# Mutations in a minibinder against a Micrococcaceae FMN-binding protein

A helical phenylalanine, close to a methionine and a threonine, marks the site considered here on the pyridoxamine 5'-phosphate oxidase-like FMN-binding protein from Micrococcaceae. Every structure is predicted, and every binding outcome is computed from those structures rather than measured.

Target sequence: MANEEVHKVIEMINDVRIGMFTTHGKDGLLSRPLTVMDVEEDGDMWFFSPADSEIVREVKTHGEVNVAFAGNKKWVSVSGRGTVVYEVEKKRELWNSMVETFAPEGPDSLATVLLHVESESAEYWENPGGAATLVASWIKQKVTGKGAAPGDSNTVEL

Starting binder, 64 residues in four helices: SLLEKFFELNKLFAEENGIKDISYLFDKKGKSESERKELAAKLRAFYESYGVDLKEFFRVLFGR

That phenylalanine, target Phe102, initially meets binder Tyr47 from helix 3 and Phe57, Phe58, Leu61 and Phe62 from helix 4. Binder helix 3 also runs along target Ser97, Glu100 and Thr101, while helix 2 covers target Met98 and helix 1 touches target Ile18. The starting design serves as the first lead.

## p.Leu54Met, p.Phe58Lys, p.Leu61Val and p.Arg64Ile

With p.Leu54Met, p.Phe58Lys, p.Leu61Val and p.Arg64Ile together, predicted binding is stronger. In binder helix 4, Met54 rests against target Phe102, which leucine only grazed, and Lys58 keeps Phe102 but leaves target Pro50. Binder Val61 retains target Met98 and Phe102 while losing a backbone hydrogen bond to Thr35. The binder's terminal Ile64 trades a backbone bond with target Glu54 for contact with Pro50. No single mutation can be credited, and all four enter the current lead.

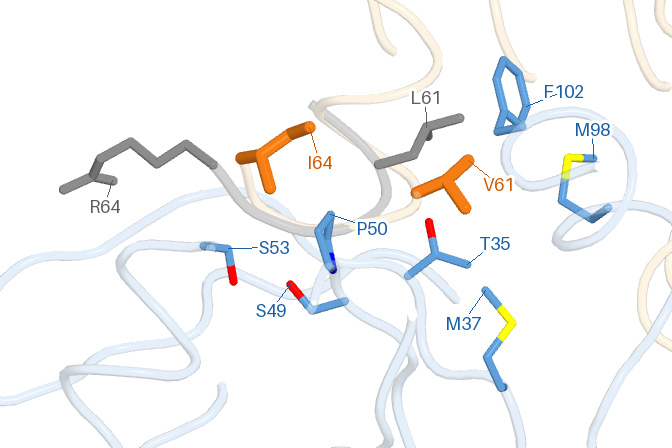
Binder p.Leu61Val and p.Arg64Ile, with old side chains gray, new ones orange, and target residues including Pro50, Met98 and Phe102 blue. The close-ups each come from a single predicted structure, whose polar contacts are dashed; the text goes by what most predictions agree on, which may be fewer bonds.

## p.Leu43Trp

Computed binding goes down sharply with p.Leu43Trp. In helix 3, binder Leu43 lies against target Met98 and Thr101. Tryptophan keeps both and adds Ser97, but binder Leu25 no longer packs against Met98. The bulky indole may disturb the fit around that methionine, and leucine stays.

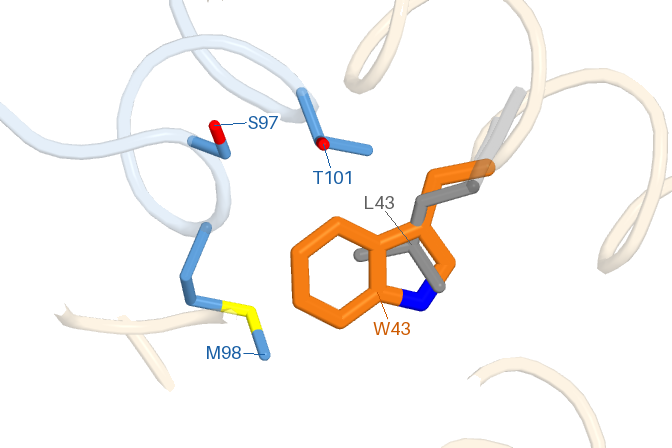
Binder p.Leu43Trp beside target Ser97, Met98 and Thr101.

## p.Phe26Glu

The p.Phe26Glu mutant has far weaker predicted binding. Binder Phe26, in helix 2, spans target Arg17, Thr35 and Met98, whereas glutamate holds no lasting contact. The salt bridge from binder Lys28 to target Asp38 also disappears. A carboxylate seems a poor substitute for a broad nonpolar ring here, even with an arginine nearby.

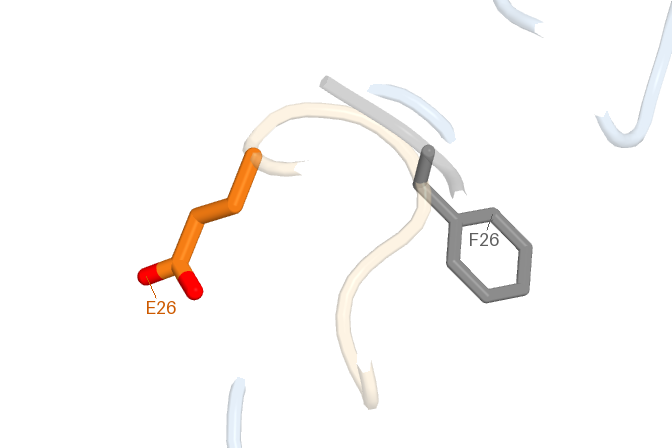
Binder p.Phe26Glu, with the old binder laid onto the new pose and no target residue near enough to draw.

## p.Phe26Val and p.Leu43Ile

Pairing p.Phe26Val with p.Leu43Ile sends computed binding down steeply. Binder Val26 keeps a backbone hydrogen bond to target Asn96 but none of the ring's packing, and binder Ile43 exchanges target Met98 for Ser97. Both positions thus leave Met98. Hydrophobicity without suitable reach and shape appears insufficient, although the two effects cannot be separated.

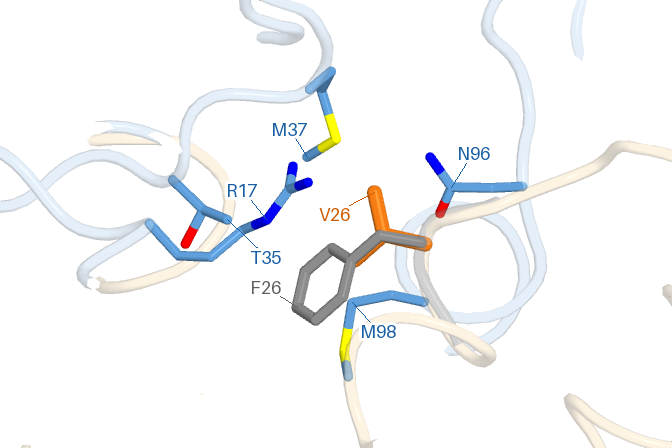
Binder p.Phe26Val near target Arg17, Thr35, Asn96 and Met98.

## p.Phe62Leu

With p.Phe62Leu, computed binding goes up. Late in helix 4, binder Phe62 touches target Phe48, Ser49, Pro50, Val99, Phe102 and Ala103. Leucine packs only against Phe48 and Phe102, keeping the backbone hydrogen bond to Ser49. The contacts alone do not explain the gain, though a smaller side chain may settle more easily by these rings. Leu62 joins the current lead.

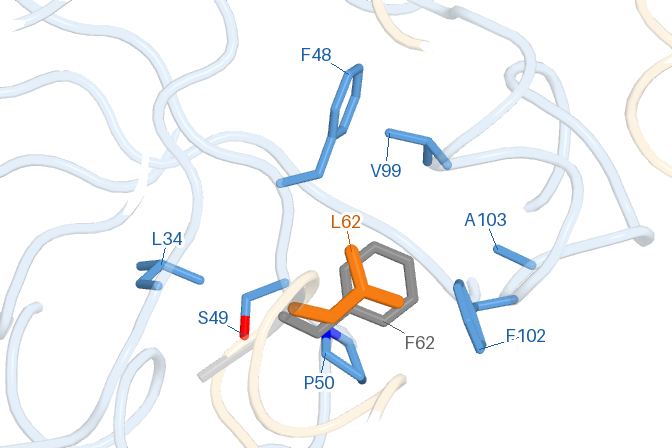
Binder p.Phe62Leu among target Phe48, Ser49, Pro50 and Phe102.

## p.Met54Leu

The reversion p.Met54Leu leaves predicted binding about the same. Either binder side chain now reaches target Phe102, suggesting that both aliphatic shapes suit this side of the ring. The current lead keeps Met54.

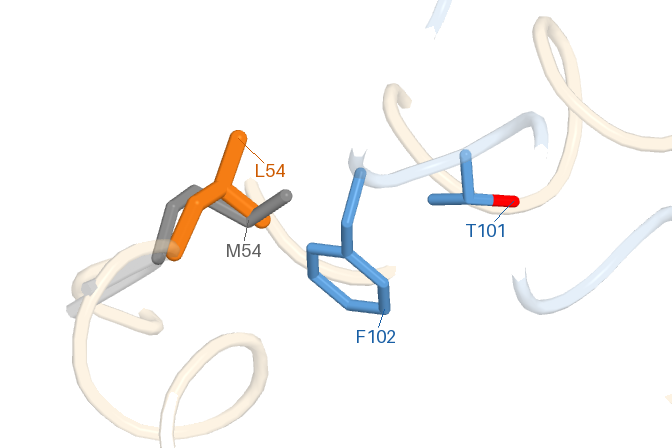
Binder p.Met54Leu next to target Thr101 and Phe102.

## p.Val61Ala

After p.Val61Ala, predicted binding is much weaker. Binder Val61 bridges target Met98 and Phe102. Alanine keeps Phe102 and gains a backbone hydrogen bond to target Thr35, but falls short of Met98, which binder Phe6 also leaves. Removing two methyl groups probably leaves this hydrophobic junction underfilled.

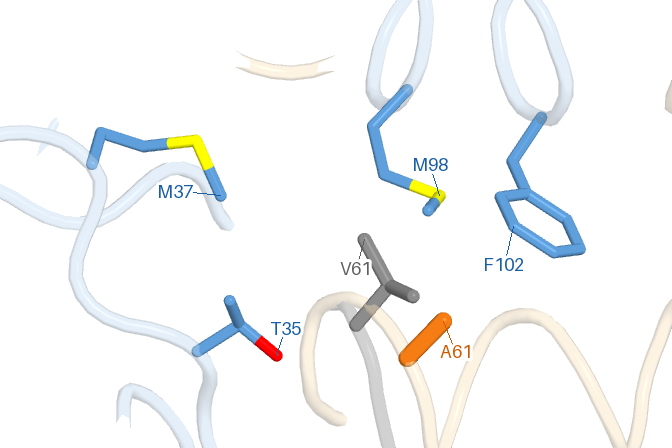
Binder p.Val61Ala with target Thr35, Met37, Met98 and Phe102.

## p.Arg36Met

Introducing p.Arg36Met makes little difference to computed binding. In binder helix 3, methionine preserves arginine's packing along target Trp95, Asn96 and Ser97 and the backbone hydrogen bond to Ser97. It gives up the salt bridge to target Glu100, so that charge pair appears dispensable. Arg36 remains in the current lead.

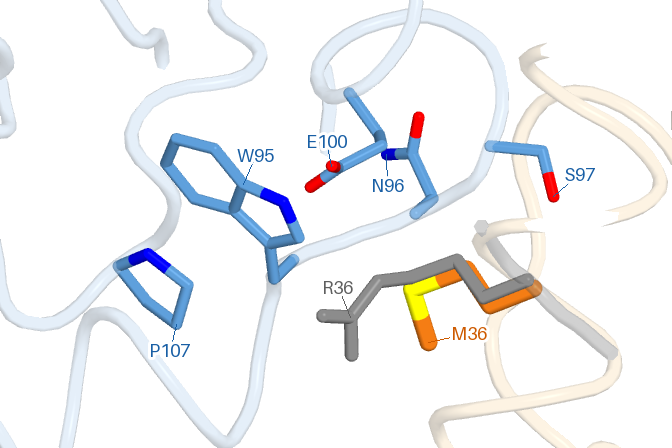
Binder p.Arg36Met alongside target Trp95, Asn96, Ser97 and Glu100.

## p.Ile22Thr and p.Ile64Gln

The mutant carrying p.Ile22Thr and p.Ile64Gln shows stronger predicted binding. Binder position 22, in helix 2, has no persistent target contact before or after. At the binder's terminus, Gln64 leaves target Pro50, lies against Ser53 and hydrogen-bonds to the Glu54 backbone. An amide plausibly suits this polar edge, but an indirect contribution from Thr22 cannot be excluded. Both mutations are carried forward.

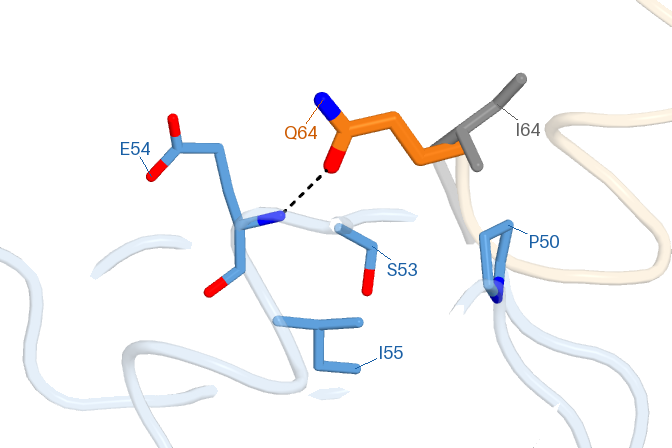
Binder p.Ile64Gln near target Pro50, Ser53, Glu54 and Ile55.

## p.Val61Ser

For p.Val61Ser, computed binding goes down by a large margin. Binder Ser61 gains backbone hydrogen bonding with target Thr35 and still touches Phe102, but loses Met98. Its binder neighbor Leu62 loses target Phe102. As with alanine, the added hydrogen bonding does not seem to repay the lost nonpolar packing.

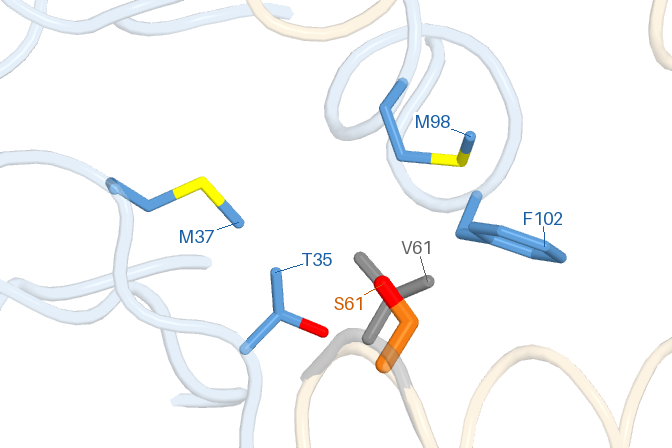
Binder p.Val61Ser facing target Thr35, Met98 and Phe102.

## p.Lys28Arg, p.Arg36Thr, p.Ala40Thr and p.Gln64Arg

Combining p.Lys28Arg, p.Arg36Thr, p.Ala40Thr and p.Gln64Arg makes predicted binding weaker. Binder Arg28 moves from target Asp38 and Leu94 to Trp95. Binder Thr36 keeps only the backbone bond to target Ser97, losing arginine's packing and salt bridge. Binder Thr40 adds a hydrogen bond to Ser97, and binder Arg64 exchanges target Ser53 and Glu54 for a backbone bond with Ile55. The losses may outweigh the new contacts, but no single cause is isolated, and none of these mutations is kept.

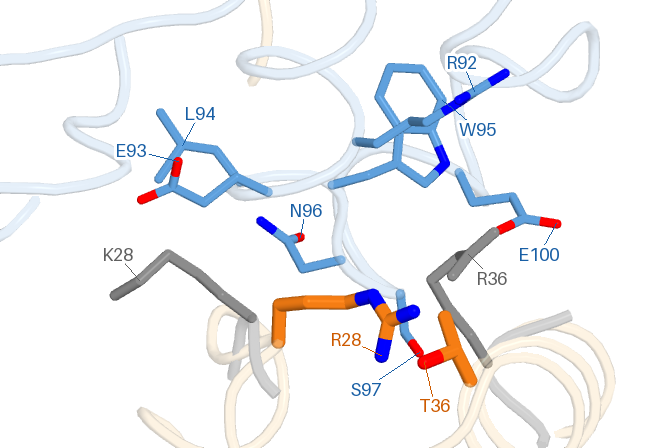
Binder p.Arg36Thr and p.Lys28Arg around target Leu94, Trp95, Ser97 and Glu100.

## p.Leu62Met

Predicted binding is essentially unchanged by p.Leu62Met. Binder Met62 retains target Phe48 and Phe102 and extends its packing to Ser49, Pro50, Ala103 and Thr112. As with phenylalanine at this position, a wider footprint brings no advantage. The current lead retains Leu62.

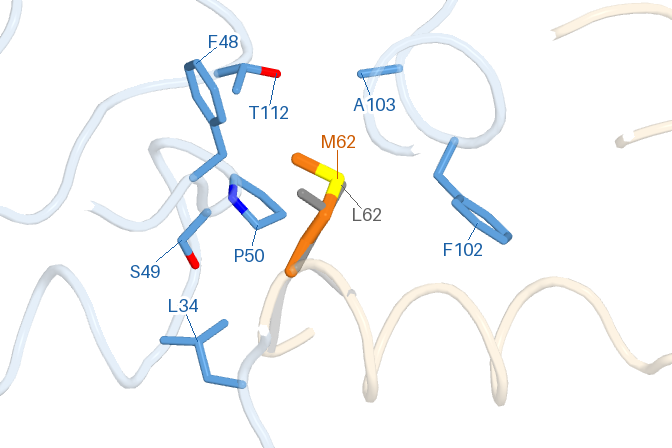
Binder p.Leu62Met amid target Phe48, Pro50, Phe102 and Thr112.

## p.Lys28Tyr

With p.Lys28Tyr, computed binding holds roughly level. From the loop between helices 2 and 3, binder Lys28 forms a salt bridge with target Asp38 and touches Leu94. Tyrosine instead hydrogen-bonds to Asp38 and rests against it, Glu93 and Leu94. A neutral donor with extra packing can apparently replace the charge, although Lys28 stays.

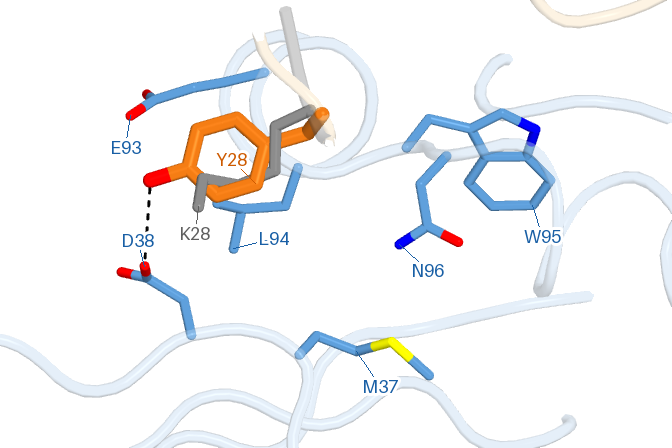
Binder p.Lys28Tyr by target Asp38, Glu93 and Leu94.

## p.Lys58Val and p.Val61Thr

Together, p.Lys58Val and p.Val61Thr give far weaker predicted binding. Binder position 58 touches target Phe102 either way. Binder Thr61, although shaped like valine, loses target Met98 and gains backbone hydrogen bonding with Thr35, while binder Arg36 loses its bonds to target Ser97 and Glu100. The resemblance to the alanine and serine mutants points to position 61, but Val58 may contribute.

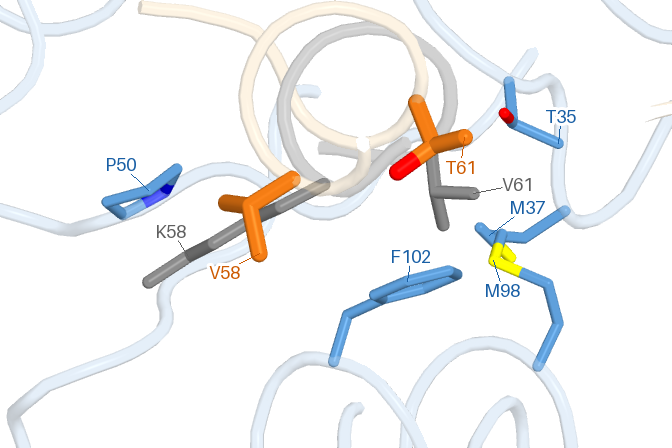
Binder p.Val61Thr and p.Lys58Val with target Thr35, Pro50, Met98 and Phe102.

## p.Val61Phe and p.Leu62Phe

When p.Val61Phe accompanies p.Leu62Phe, computed binding goes down. Binder Phe61 keeps target Met98 and Phe102 and adds Met37 and Val99, but binder Phe62 loses Phe102. Binder Leu3, Phe6 and Val60 all leave target Ile18, suggesting that the adjacent rings shift the binder. Phe62 has already fared worse than leucine, so the effect of Phe61 itself is uncertain.

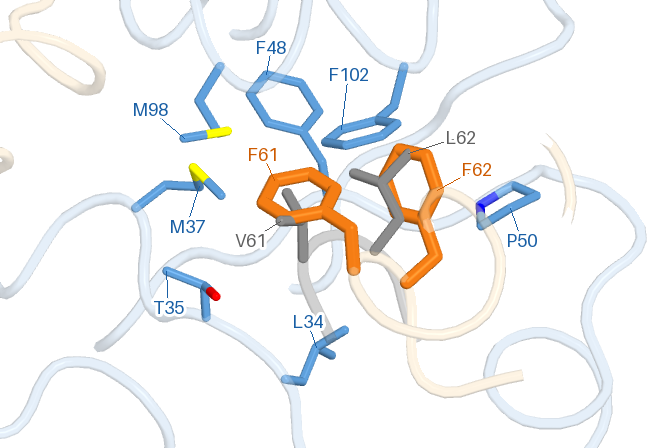
Binder p.Leu62Phe and p.Val61Phe near target Met37, Phe48, Met98 and Phe102.

## p.Lys58Arg

The p.Lys58Arg mutant roughly matches the current lead in predicted binding. Both binder side chains lie against target Phe102, probably because their long stems offer similar surfaces. Lys58 is retained.

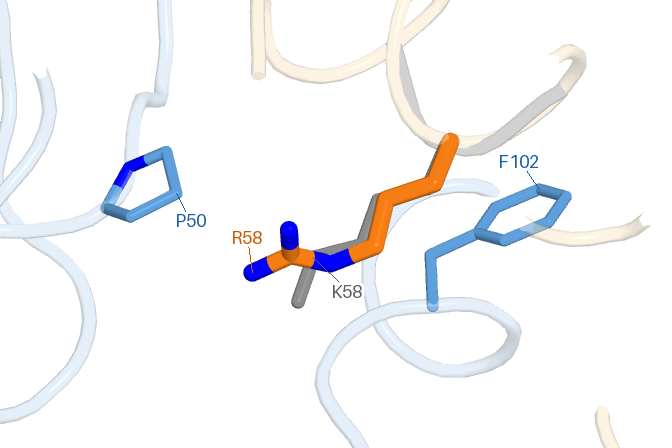
Binder p.Lys58Arg beside target Pro50 and Phe102.

## The final design and what the target favors

The best design is the lead established by p.Ile22Thr and p.Ile64Gln. Relative to the start, it carries p.Ile22Thr, p.Leu54Met, p.Phe58Lys, p.Leu61Val, p.Phe62Leu and p.Arg64Gln. Its predicted binding is far stronger, and its interface is modelled with confidence.

Final sequence: SLLEKFFELNKLFAEENGIKDTSYLFDKKGKSESERKELAAKLRAFYESYGVDMKEFKRVVLGQ

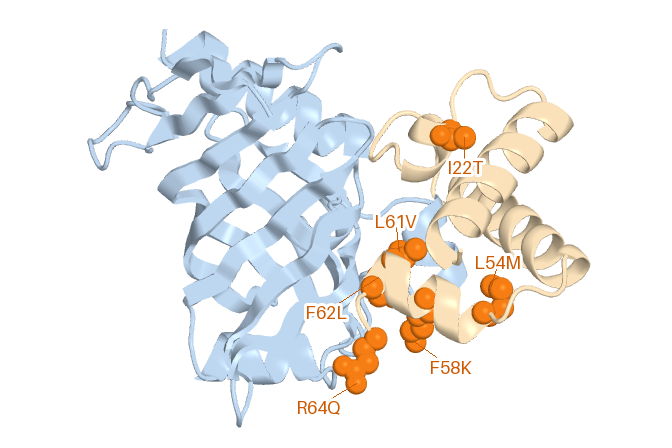
The final complex, with the target pale blue, the binder pale orange and side chains that differ from the start as orange spheres.

The predictions favor closely fitted nonpolar packing around target Met98 and Phe102. On the binder, this means an aromatic phenylalanine at 26, leucine at 43, a compact valine at 61 and leucine or methionine at 62. Other binder positions allow a choice: methionine or leucine at 54, lysine or arginine at 58, long arginine or methionine side chains at 36, and lysine or tyrosine at 28 to engage target Asp38. A polar glutamine at binder position 64 is favored in combination with Thr22.

The predictions argue against glutamate at binder position 26, tryptophan at 43, small or polar residues at 61 and phenylalanine at 62, as well as the pairing of Val26 with Ile43. Above all, they favor keeping target Met98 covered: every large drop in computed binding comes with some lost packing on it, even when new hydrogen bonds form nearby.